Changing a designed minibinder against a Pedobacter head decoration protein

The target is the head decoration protein from Pedobacter, possibly only one domain of it: MGLTGIKREGTQGFKKVVWENVGDTLAGGLVMDFTAYTAGVNGYMPEGTCIGKMTATGLGRVVLDPAAPIAGLQILGLSLRDVFIEDNAVVGVGLLGTARLKALPANEKSKAAALATALPKITLV
The binder is a 91-residue minibinder, and its starting sequence is: HRRVYEFEFPYGEFDYDYDRDRITLQVRRKGNEWRILFRALEGDEYRPLIVRFDDRELRREGRIDFNVGNDRVIVRYDPRRDRIIIRIERN

Proteins of this family sit on the outer surface of phage heads. The site lies on one face of the target. Its core is the strand running from the target's Glu9 to Lys16, flanked by loops that hold Ile6 to Arg8, Asn42 to Tyr44 and Arg81 to Glu86. It mixes charged residues of both signs with exposed aromatic ones, notably Phe14, Tyr44 and Phe84. The structures and the changes in binding described here all come from computation; none of them has been measured. For the starting design, the model gives no binding pose that can be trusted, so its contacts cannot be read.

Q: Determine whether predicted binding rises after R52N/F66K. Binder residue Arg52 is in strand 5 and Phe66 in strand 6. What either touches at the outset is unknown.

A: No, it falls in the prediction, and the starting design remains the best design so far. The variant has no reliable pose either, so no contacts explain the drop. One possible reason is that lysine gives up the broad nonpolar surface of phenylalanine at position 66, but the two mutations are not separated.

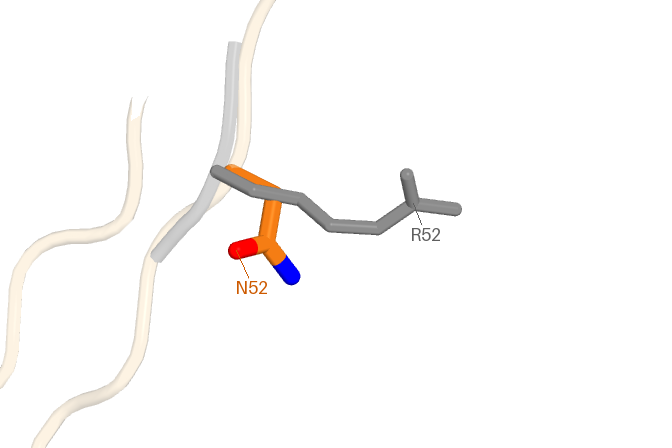
Close-up of R52N with the old binder laid onto the new pose, the old side chain in gray and the new one in orange; target residues are blue in these close-ups, but none is near enough to be drawn here. Each close-up shows one of several predicted models, with close polar atoms joined by dashes; the discussion ignores those that don't recur across predictions.

Q: Is predicted binding to the target worse or better with Q26S/R35F/E57R? Gln26 is in strand 3 of the binder, Arg35 in strand 4 and Glu57 in the helix. Their contacts in the starting design are again unknown.

A: Neither; it is predicted to be about unchanged, and the mutations are not kept. The pose stays uncertain, so the contacts offer no explanation. Three changes at once could also hide effects that cancel.

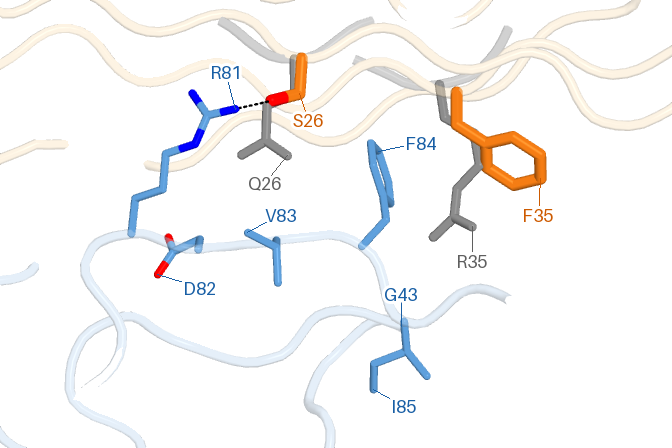
Close-up of Q26S and R35F, with the target's Gly43, Arg81, Asp82, Val83, Phe84 and Ile85 drawn.

Q: Does R47P/R60A/D71Q bring about stronger predicted binding than that of the best design so far? Arg47 is in the binder's strand 5, Arg60 in the helix and Asp71 in strand 7, all without readable contacts.

A: No, binding is predicted to weaken, and the starting design stands. No dependable pose appears. Proline usually disturbs the regular hydrogen bonding of a strand, so R47P may be part of the cause, though the other two mutations could contribute.

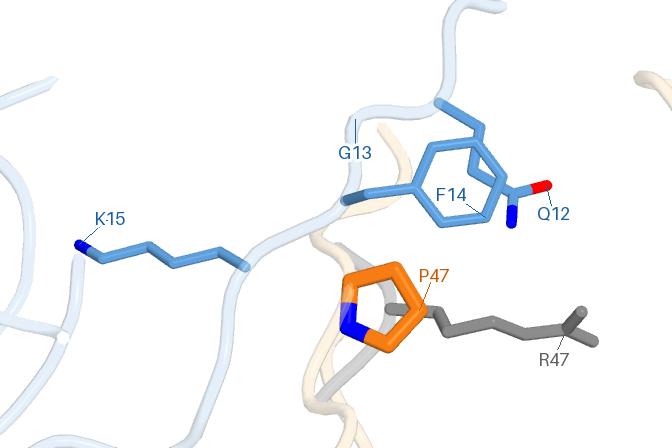
Close-up of R47P, with the target's Gln12, Gly13, Phe14 and Lys15 drawn.

Q: Is L49F/I50F a gain-of-affinity substitution, as far as the model can tell? Both residues are neighbors in the binder's strand 5, and neither has a known contact beforehand.

A: No, predicted affinity is about unchanged, and the pair is not carried forward. Contacts can now be read, however. Phe49 packs against the target's Gln12. Phe50 lies against the target's Asn42 and Phe84, and its backbone hydrogen-bonds with that of the target's Thr11. Large aromatic side chains can evidently be placed here, but these contacts bring no predicted gain.

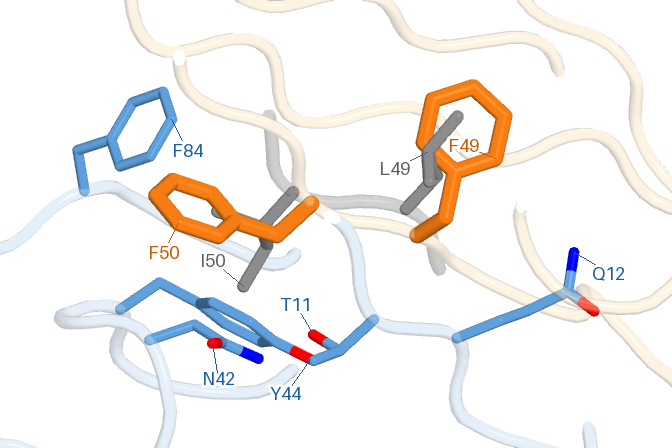
Close-up of I50F and L49F, with the target's Thr11, Gln12, Asn42, Tyr44 and Phe84 drawn.

Q: Determine whether predicted binding rises after P48F/V51I. Pro48 and Val51 are both in the binder's strand 5, and what they touch in the starting design is unknown.

A: Yes, it rises in the prediction, and this variant becomes the best design so far. Phe48 packs along the target's Gln12, Gly13, Phe14 and Lys15, and its backbone pairs with that of Gly13. Ile51 makes only slight contact with the target's Glu9 and Gly10. A likely reason is that phenylalanine suits a strand better than proline and offers more nonpolar surface, although V51I may share the credit.

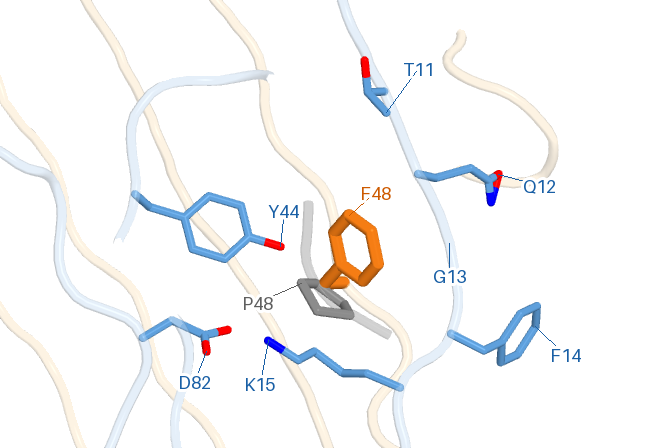
Close-up of P48F, with the target's Thr11, Gln12, Gly13, Phe14, Lys15, Tyr44 and Asp82 drawn.

Q: Is predicted binding worse or better with L37V/F53W/F66L? In the best design so far, the binder's Leu37, in strand 4, packs against the target's Tyr44, Asp82 and Phe84. Phe53, in strand 5, lightly meets the target's Ile6 and Arg8, and Phe66, in strand 6, rests on Arg8.

A: Much worse, according to the model, and the mutations are dropped. The trusted pose is lost, so there are no new contacts to compare. Valine and leucine are smaller than the residues they replace, which may thin the nonpolar packing, but the loss cannot be assigned to any one of the three.

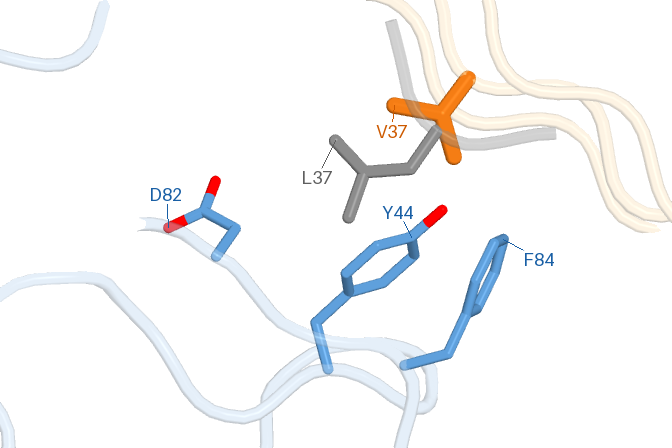
Close-up of L37V, with the target's Tyr44, Asp82 and Phe84 drawn.

Q: Does I36V/N70H bring about stronger predicted binding than that of the best design so far? Ile36, in the binder's strand 4, makes a marginal contact with the target's Phe84. Asn70, in a loop, does the same with the target's Gln12.

A: No, binding is predicted to weaken, and the best design so far is unchanged. The pose is no longer reliable. Such slight contacts do not account for the fall, and the model does not show which mutation matters more.

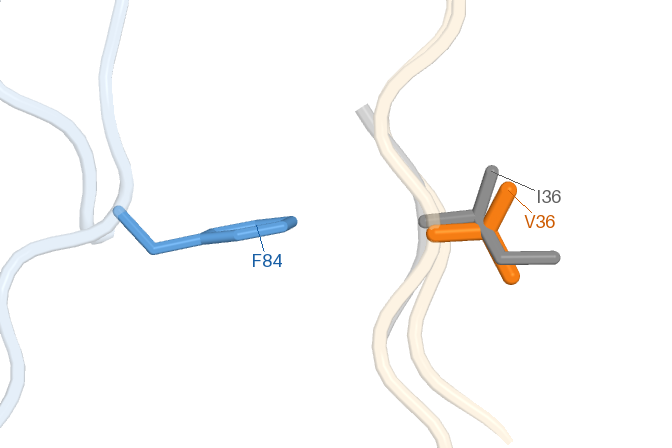
Close-up of I36V, with the target's Phe84 drawn.

Q: Is L37I/R52M a gain-of-affinity substitution in the model? The binder's Leu37 packs on the target's Tyr44, Asp82 and Phe84. Arg52 pairs with the target's Glu9 twice over, backbone to backbone and through a salt bridge.

A: No, it reduces predicted affinity, and neither mutation is kept. Confidence in the pose goes with it. Isoleucine is about as large as leucine but branches closer to the backbone, so it may fill the space beside Tyr44 and Phe84 less well. Methionine cannot keep the salt bridge, but this pair cannot show whether that matters.

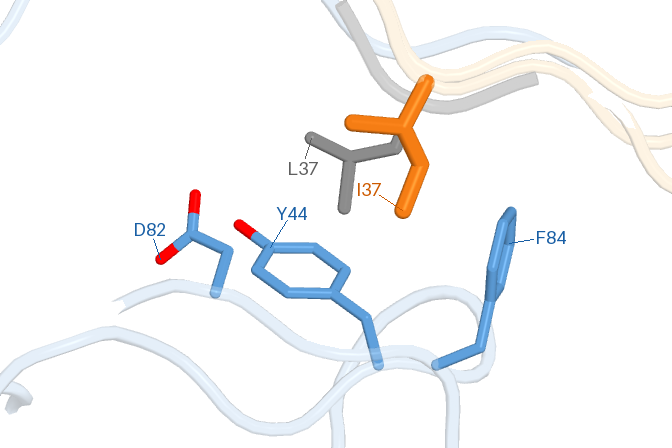
Close-up of L37I, with the target's Tyr44, Asp82 and Phe84 drawn.

Q: Determine whether predicted binding rises after Q26H/D65E. The side chain of the binder's Gln26 hydrogen-bonds to the target's Arg81 and to the backbone of its Asp82, and also packs on Phe84. Asp65, in strand 6, uses its backbone to hydrogen-bond to the target's Arg8.

A: No, it falls in the prediction, and the best design so far stays in place. The model finds no trustworthy pose. Histidine's stiff ring may fit this spot less well than glutamine's flexible chain, but D65E comes along with it and could also be involved.

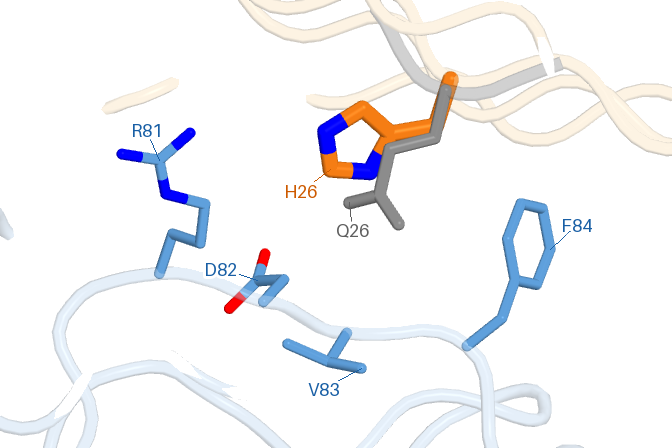
Close-up of Q26H, with the target's Arg81, Asp82, Val83 and Phe84 drawn.

Q: Is predicted binding worse or better with F48Y/R52E? The binder's Phe48 covers the target's Gln12, Gly13, Phe14 and Lys15 and pairs with Gly13 through the backbone. Arg52 holds the target's Glu9 by a backbone pair and a salt bridge.

A: Worse, the model predicts, and both mutations are discarded. The pose becomes unreliable. R52E would set a negative charge near the negative Glu9, which probably repels it. The effect of the hydroxyl added by F48Y cannot be separated from this.

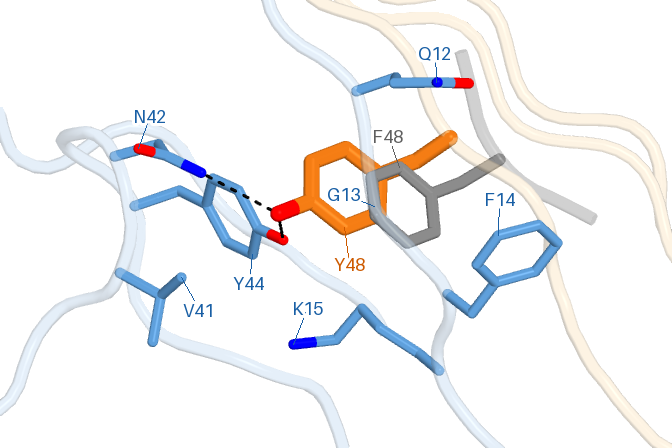
Close-up of F48Y, with the target's Gln12, Gly13, Phe14, Lys15, Val41, Asn42 and Tyr44 drawn.

Q: Does I50F/I51L bring about stronger predicted binding than that of the best design so far? The binder's Ile50 pairs with the target's Thr11 through the backbone and packs on Asn42 and Tyr44. Ile51 only grazes the target's Glu9 and Gly10.

A: No; predicted binding roughly matches the reference, which is retained. Phe50 keeps the backbone pair with Thr11 and the packing on Asn42, but meets Phe84 where isoleucine met Tyr44. Leu51 keeps the same faint contacts. One nonpolar side chain replaces another at both positions, which may be why little changes.

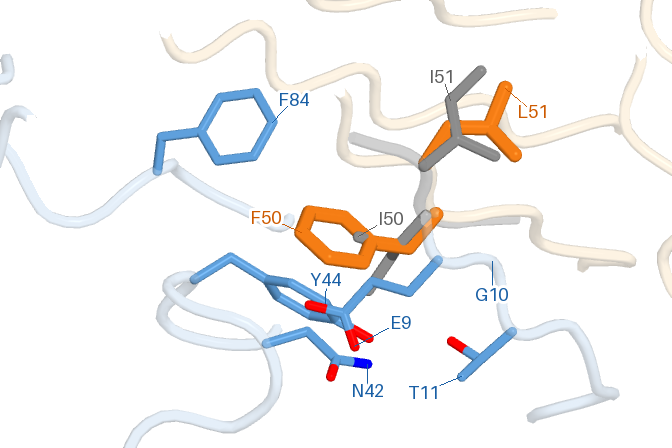
Close-up of I50F and I51L, with the target's Glu9, Gly10, Thr11, Asn42, Tyr44 and Phe84 drawn.

Q: Is E45R/L49I/E57W a gain-of-affinity substitution by prediction? The binder's Glu45, in strand 5, packs on the target's Phe14 and Lys16 and forms a salt bridge with that lysine. Leu49 lightly touches the target's Thr11, and Glu57, in the helix, forms a salt bridge with the target's Arg8.

A: No, it reduces predicted affinity, and the three mutations are left out. No firm pose survives. E45R would place a positive charge where the target already has Lys16, so repulsion is a plausible part of the cause, but the other two changes may add to it.

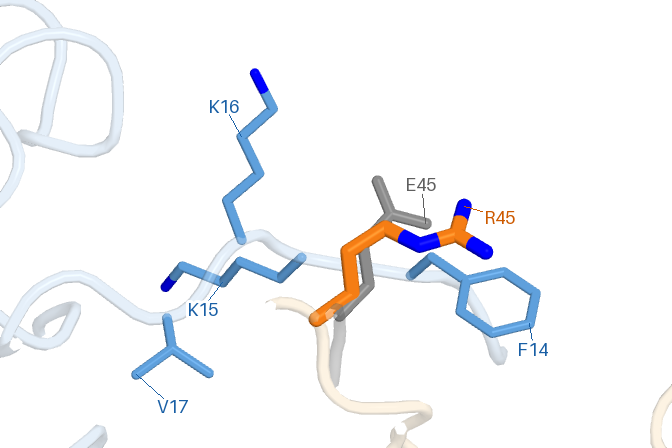
Close-up of E45R, with the target's Phe14, Lys15, Lys16 and Val17 drawn.

Q: Determine whether predicted binding rises after Y46E/G69D. The binder's Tyr46, in strand 5, pairs with the target's Lys15 through the backbone and packs on Val17. Gly69, in a loop, has a slight contact with the target's Gln12.

A: No, it falls sharply in the prediction, and the best design so far carries on without them. The pose cannot be trusted any longer. A charged glutamate is a poor substitute for tyrosine against the nonpolar Val17, which may contribute, though G69D is not ruled out.

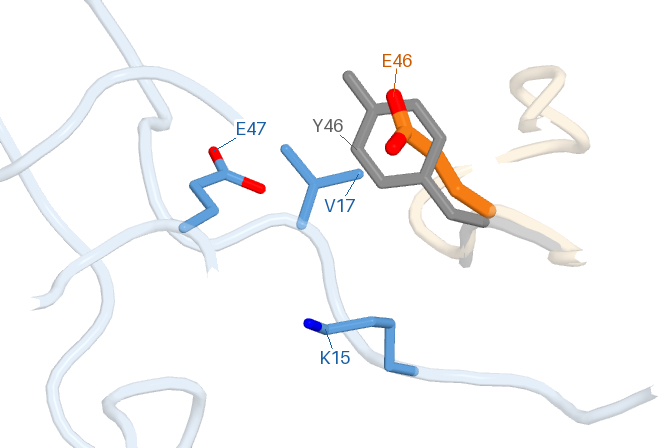
Close-up of Y46E, with the target's Lys15, Val17 and Glu47 drawn.

Q: Is predicted binding worse or better with E45Y/I50Y? The binder's Glu45 packs on the target's Phe14 and Lys16, with a salt bridge to the latter. Ile50 pairs with Thr11 through the backbone and lies against Asn42 and Tyr44.

A: Much better, by the model's estimate, and this variant is the new best design so far. Tyr45 gives up the salt bridge but packs on the target's Phe14, Lys15 and Lys16. Tyr50 keeps the Thr11 pair, packs on Asn42, Tyr44 and Phe84, and its side chain hydrogen-bonds to the backbone of Asn42. Elsewhere, the binder's Asp44 gains a salt bridge with the target's Arg100. Tyrosine combines an aromatic face with a polar hydroxyl, which probably suits this mixed surface; the two mutations share the credit.

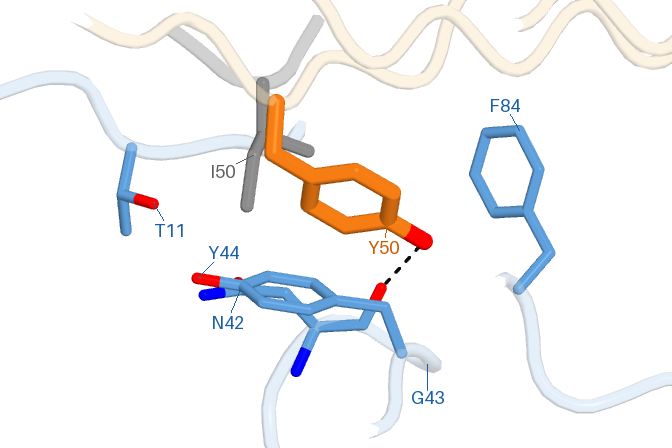
Close-up of I50Y, with the target's Thr11, Asn42, Gly43, Tyr44 and Phe84 drawn.

Q: Does D15E/Q26M/R39K bring about stronger predicted binding than that of the best design so far? Asp15, in the binder's strand 2, has no steady contact with the target. The side chain of Gln26 hydrogen-bonds to the backbone of the target's Asp82 and packs on Phe84, while Arg39, in strand 4, forms a salt bridge with the target's Glu47.

A: Yes, stronger binding is predicted, and all three mutations are carried forward. Met26 packs on the target's Val83 and Phe84. Lys39 switches its salt bridge to Asp82 and packs there too. Glu15 comes near the target's Glu86, a like charge that is unlikely to help. Methionine's nonpolar chain matches Val83 and Phe84, a probable reason for part of the gain, but the three are not tested apart.

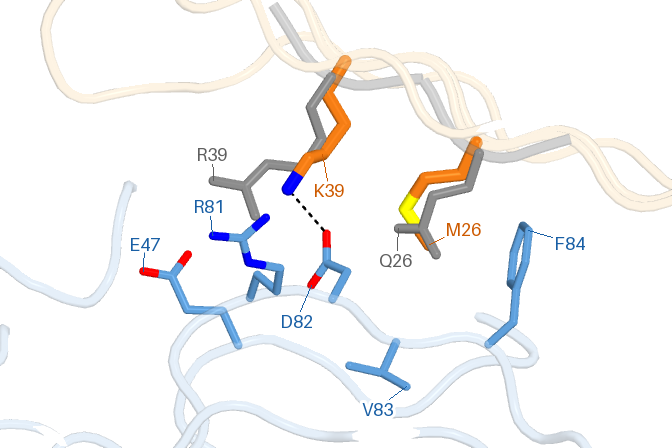
Close-up of Q26M and R39K, with the target's Glu47, Arg81, Asp82, Val83 and Phe84 drawn.

Q: Is M26L/Y46D/E57R a gain-of-affinity substitution in the prediction? The binder's Met26 packs on the target's Val83 and Phe84. Tyr46 pairs with Lys15 through the backbone and packs on Val17, and Glu57 packs on Ile6 and Arg8 and forms a salt bridge with that arginine.

A: No, it reduces predicted affinity, and the best design so far is kept. Leu26 reaches only Phe84. Asp46 keeps the backbone pair but loses Val17 and sits near the target's Glu47, a like charge. Arg57 exchanges its partner for the target's Glu9, and the binder's Ile64 and Phe66 both lose their contact with Arg8. Repulsion between Asp46 and Glu47 may be one cause among several.

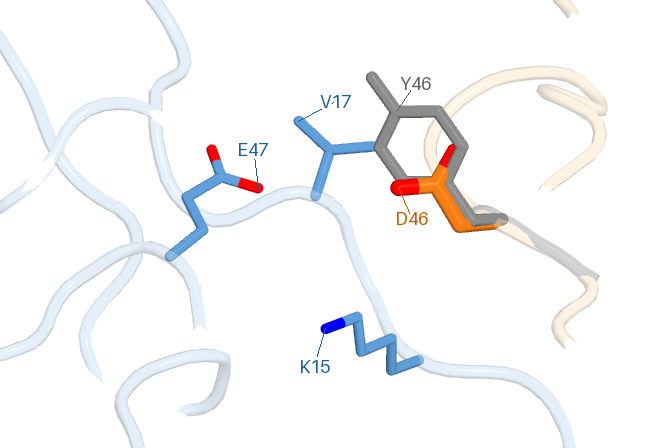
Close-up of Y46D, with the target's Lys15, Val17 and Glu47 drawn.

Q: Determine whether predicted binding rises after R52N/E57D. The binder's Arg52 has its backbone pair and salt bridge with the target's Glu9, and Glu57 has its packing on Ile6 and Arg8 and its salt bridge with Arg8.

A: No, it stays about flat in the prediction, and the pair is not adopted. Asn52 has no steady contact left, while Asp57 keeps the salt bridge with Arg8 but not the packing. The binder's Tyr46, Phe48 and Leu49 gain contacts with the target's Lys15, Thr11 and Gly10, which may offset the losses.

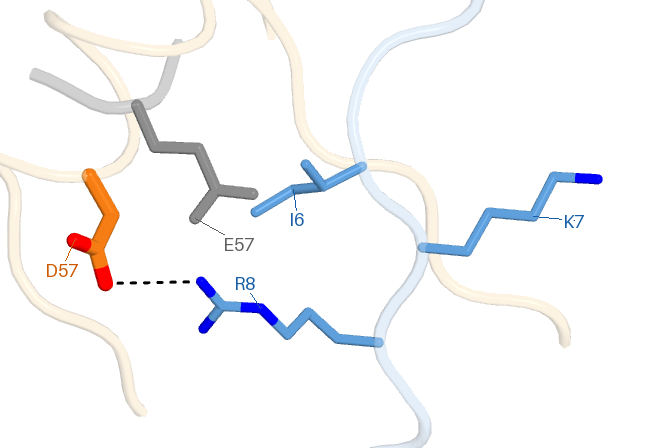
Close-up of E57D, with the target's Ile6, Lys7 and Arg8 drawn.

Q: Is predicted binding worse or better with M26Y/I36Y/R60F? The binder's Met26 packs on the target's Val83 and Phe84, Ile36 just reaches Phe84, and Arg60, in the helix, packs on Ile6.

A: Much worse, the model suggests, and none of the three is kept. The confident pose disappears, leaving no new contacts to read. Tyrosine is far bulkier than isoleucine, so crowding at position 36 is possible, but the other two mutations may be equally to blame.

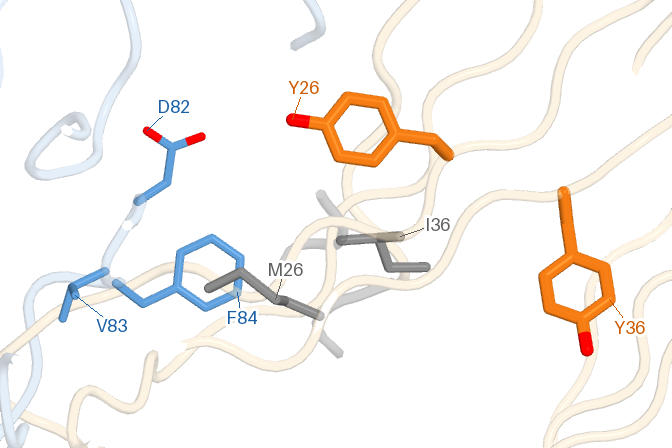
Close-up of M26Y and I36Y, with the variant laid onto the earlier design's pose and the target's Asp82, Val83 and Phe84 drawn.

Q: Does R35A/Y50E/R52S bring about stronger predicted binding than that of the best design so far? The binder's Arg35 packs on the target's Phe84, hydrogen-bonds through its side chain to the backbone of Ile85 and forms a salt bridge with Glu86. Tyr50 pairs with Thr11 through the backbone and packs on Asn42, Gly43, Tyr44 and Phe84. Arg52 holds Glu9 as before.

A: No, binding is predicted to weaken greatly, and the best design so far is unchanged. Ala35 retains only the packing on Phe84. Glu50 keeps the Thr11 pair and hydrogen-bonds to Asn42 and Tyr44, but no longer meets Gly43 or Phe84. Ser52 has no steady contact. The lost aromatic surface and lost charge pairs probably act together, in shares that cannot be told apart.

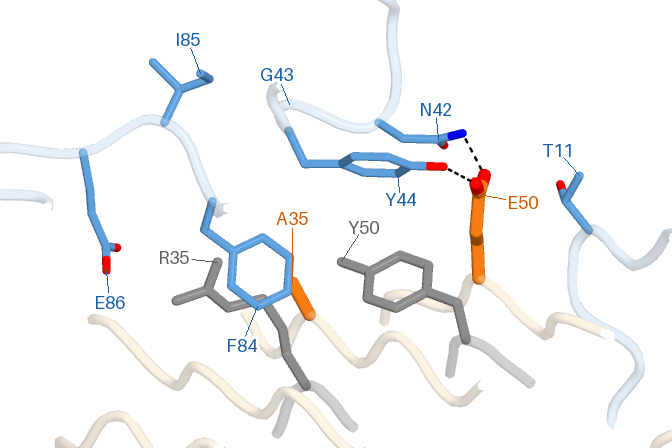
Close-up of Y50E and R35A, with the target's Thr11, Asn42, Gly43, Tyr44, Phe84, Ile85 and Glu86 drawn.

The overall best is therefore the variant that adds D15E/Q26M/R39K to P48F/V51I and E45Y/I50Y. It is predicted to bind far better than the starting design, with a confident pose, and its sequence is: HRRVYEFEFPYGEFEYDYDRDRITLMVRRKGNEWRILFKALEGDYYRFLYIRFDDRELRREGRIDFNVGNDRVIVRYDPRRDRIIIRIERN

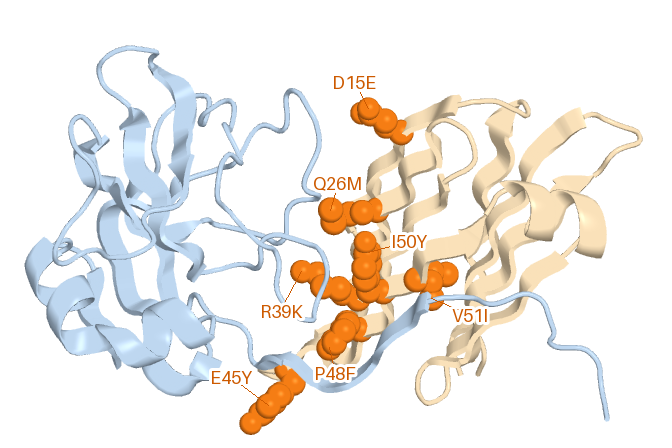
The whole final complex, with the target in pale blue, the binder in pale orange and the side chains that differ from the start shown as orange spheres.

What does this target want from a binder? The predictions favor a strand laid along the target's Glu9 to Lys16, with binder positions 45 to 52 carrying much of the interface. Position 48 favors phenylalanine over proline, and positions 45 and 50 favor tyrosine, which meets lysines and aromatic residues alike. At position 50, phenylalanine is merely neutral in two variants, and glutamate appears in a variant that loses heavily. Position 46 is best left as tyrosine: both acidic replacements occur in losing variants, close to the target's Glu47.

Beside this strand, the predictions favor flexible, nonpolar methionine at position 26, facing Val83 and Phe84, and leucine at position 37, since valine and isoleucine both appear in losing sets. Lysine at 39 can pair with Asp82, and arginine at 35 with Glu86, though the evidence for each comes from combined mutations. In the helix, an acid at position 57 can pair with Arg8, and aspartate seems to serve about as well as glutamate. The salt bridge from Arg52 to Glu9 looks dispensable, since losing it in R52N/E57D costs nothing in the prediction.

The things to avoid are a positive charge at position 45 near Lys16, a negative one at position 46 or 52 near the target's glutamates, and proline within the pairing strand. Each of these warnings rests on variants with several mutations, so they are best treated as leads to test one at a time.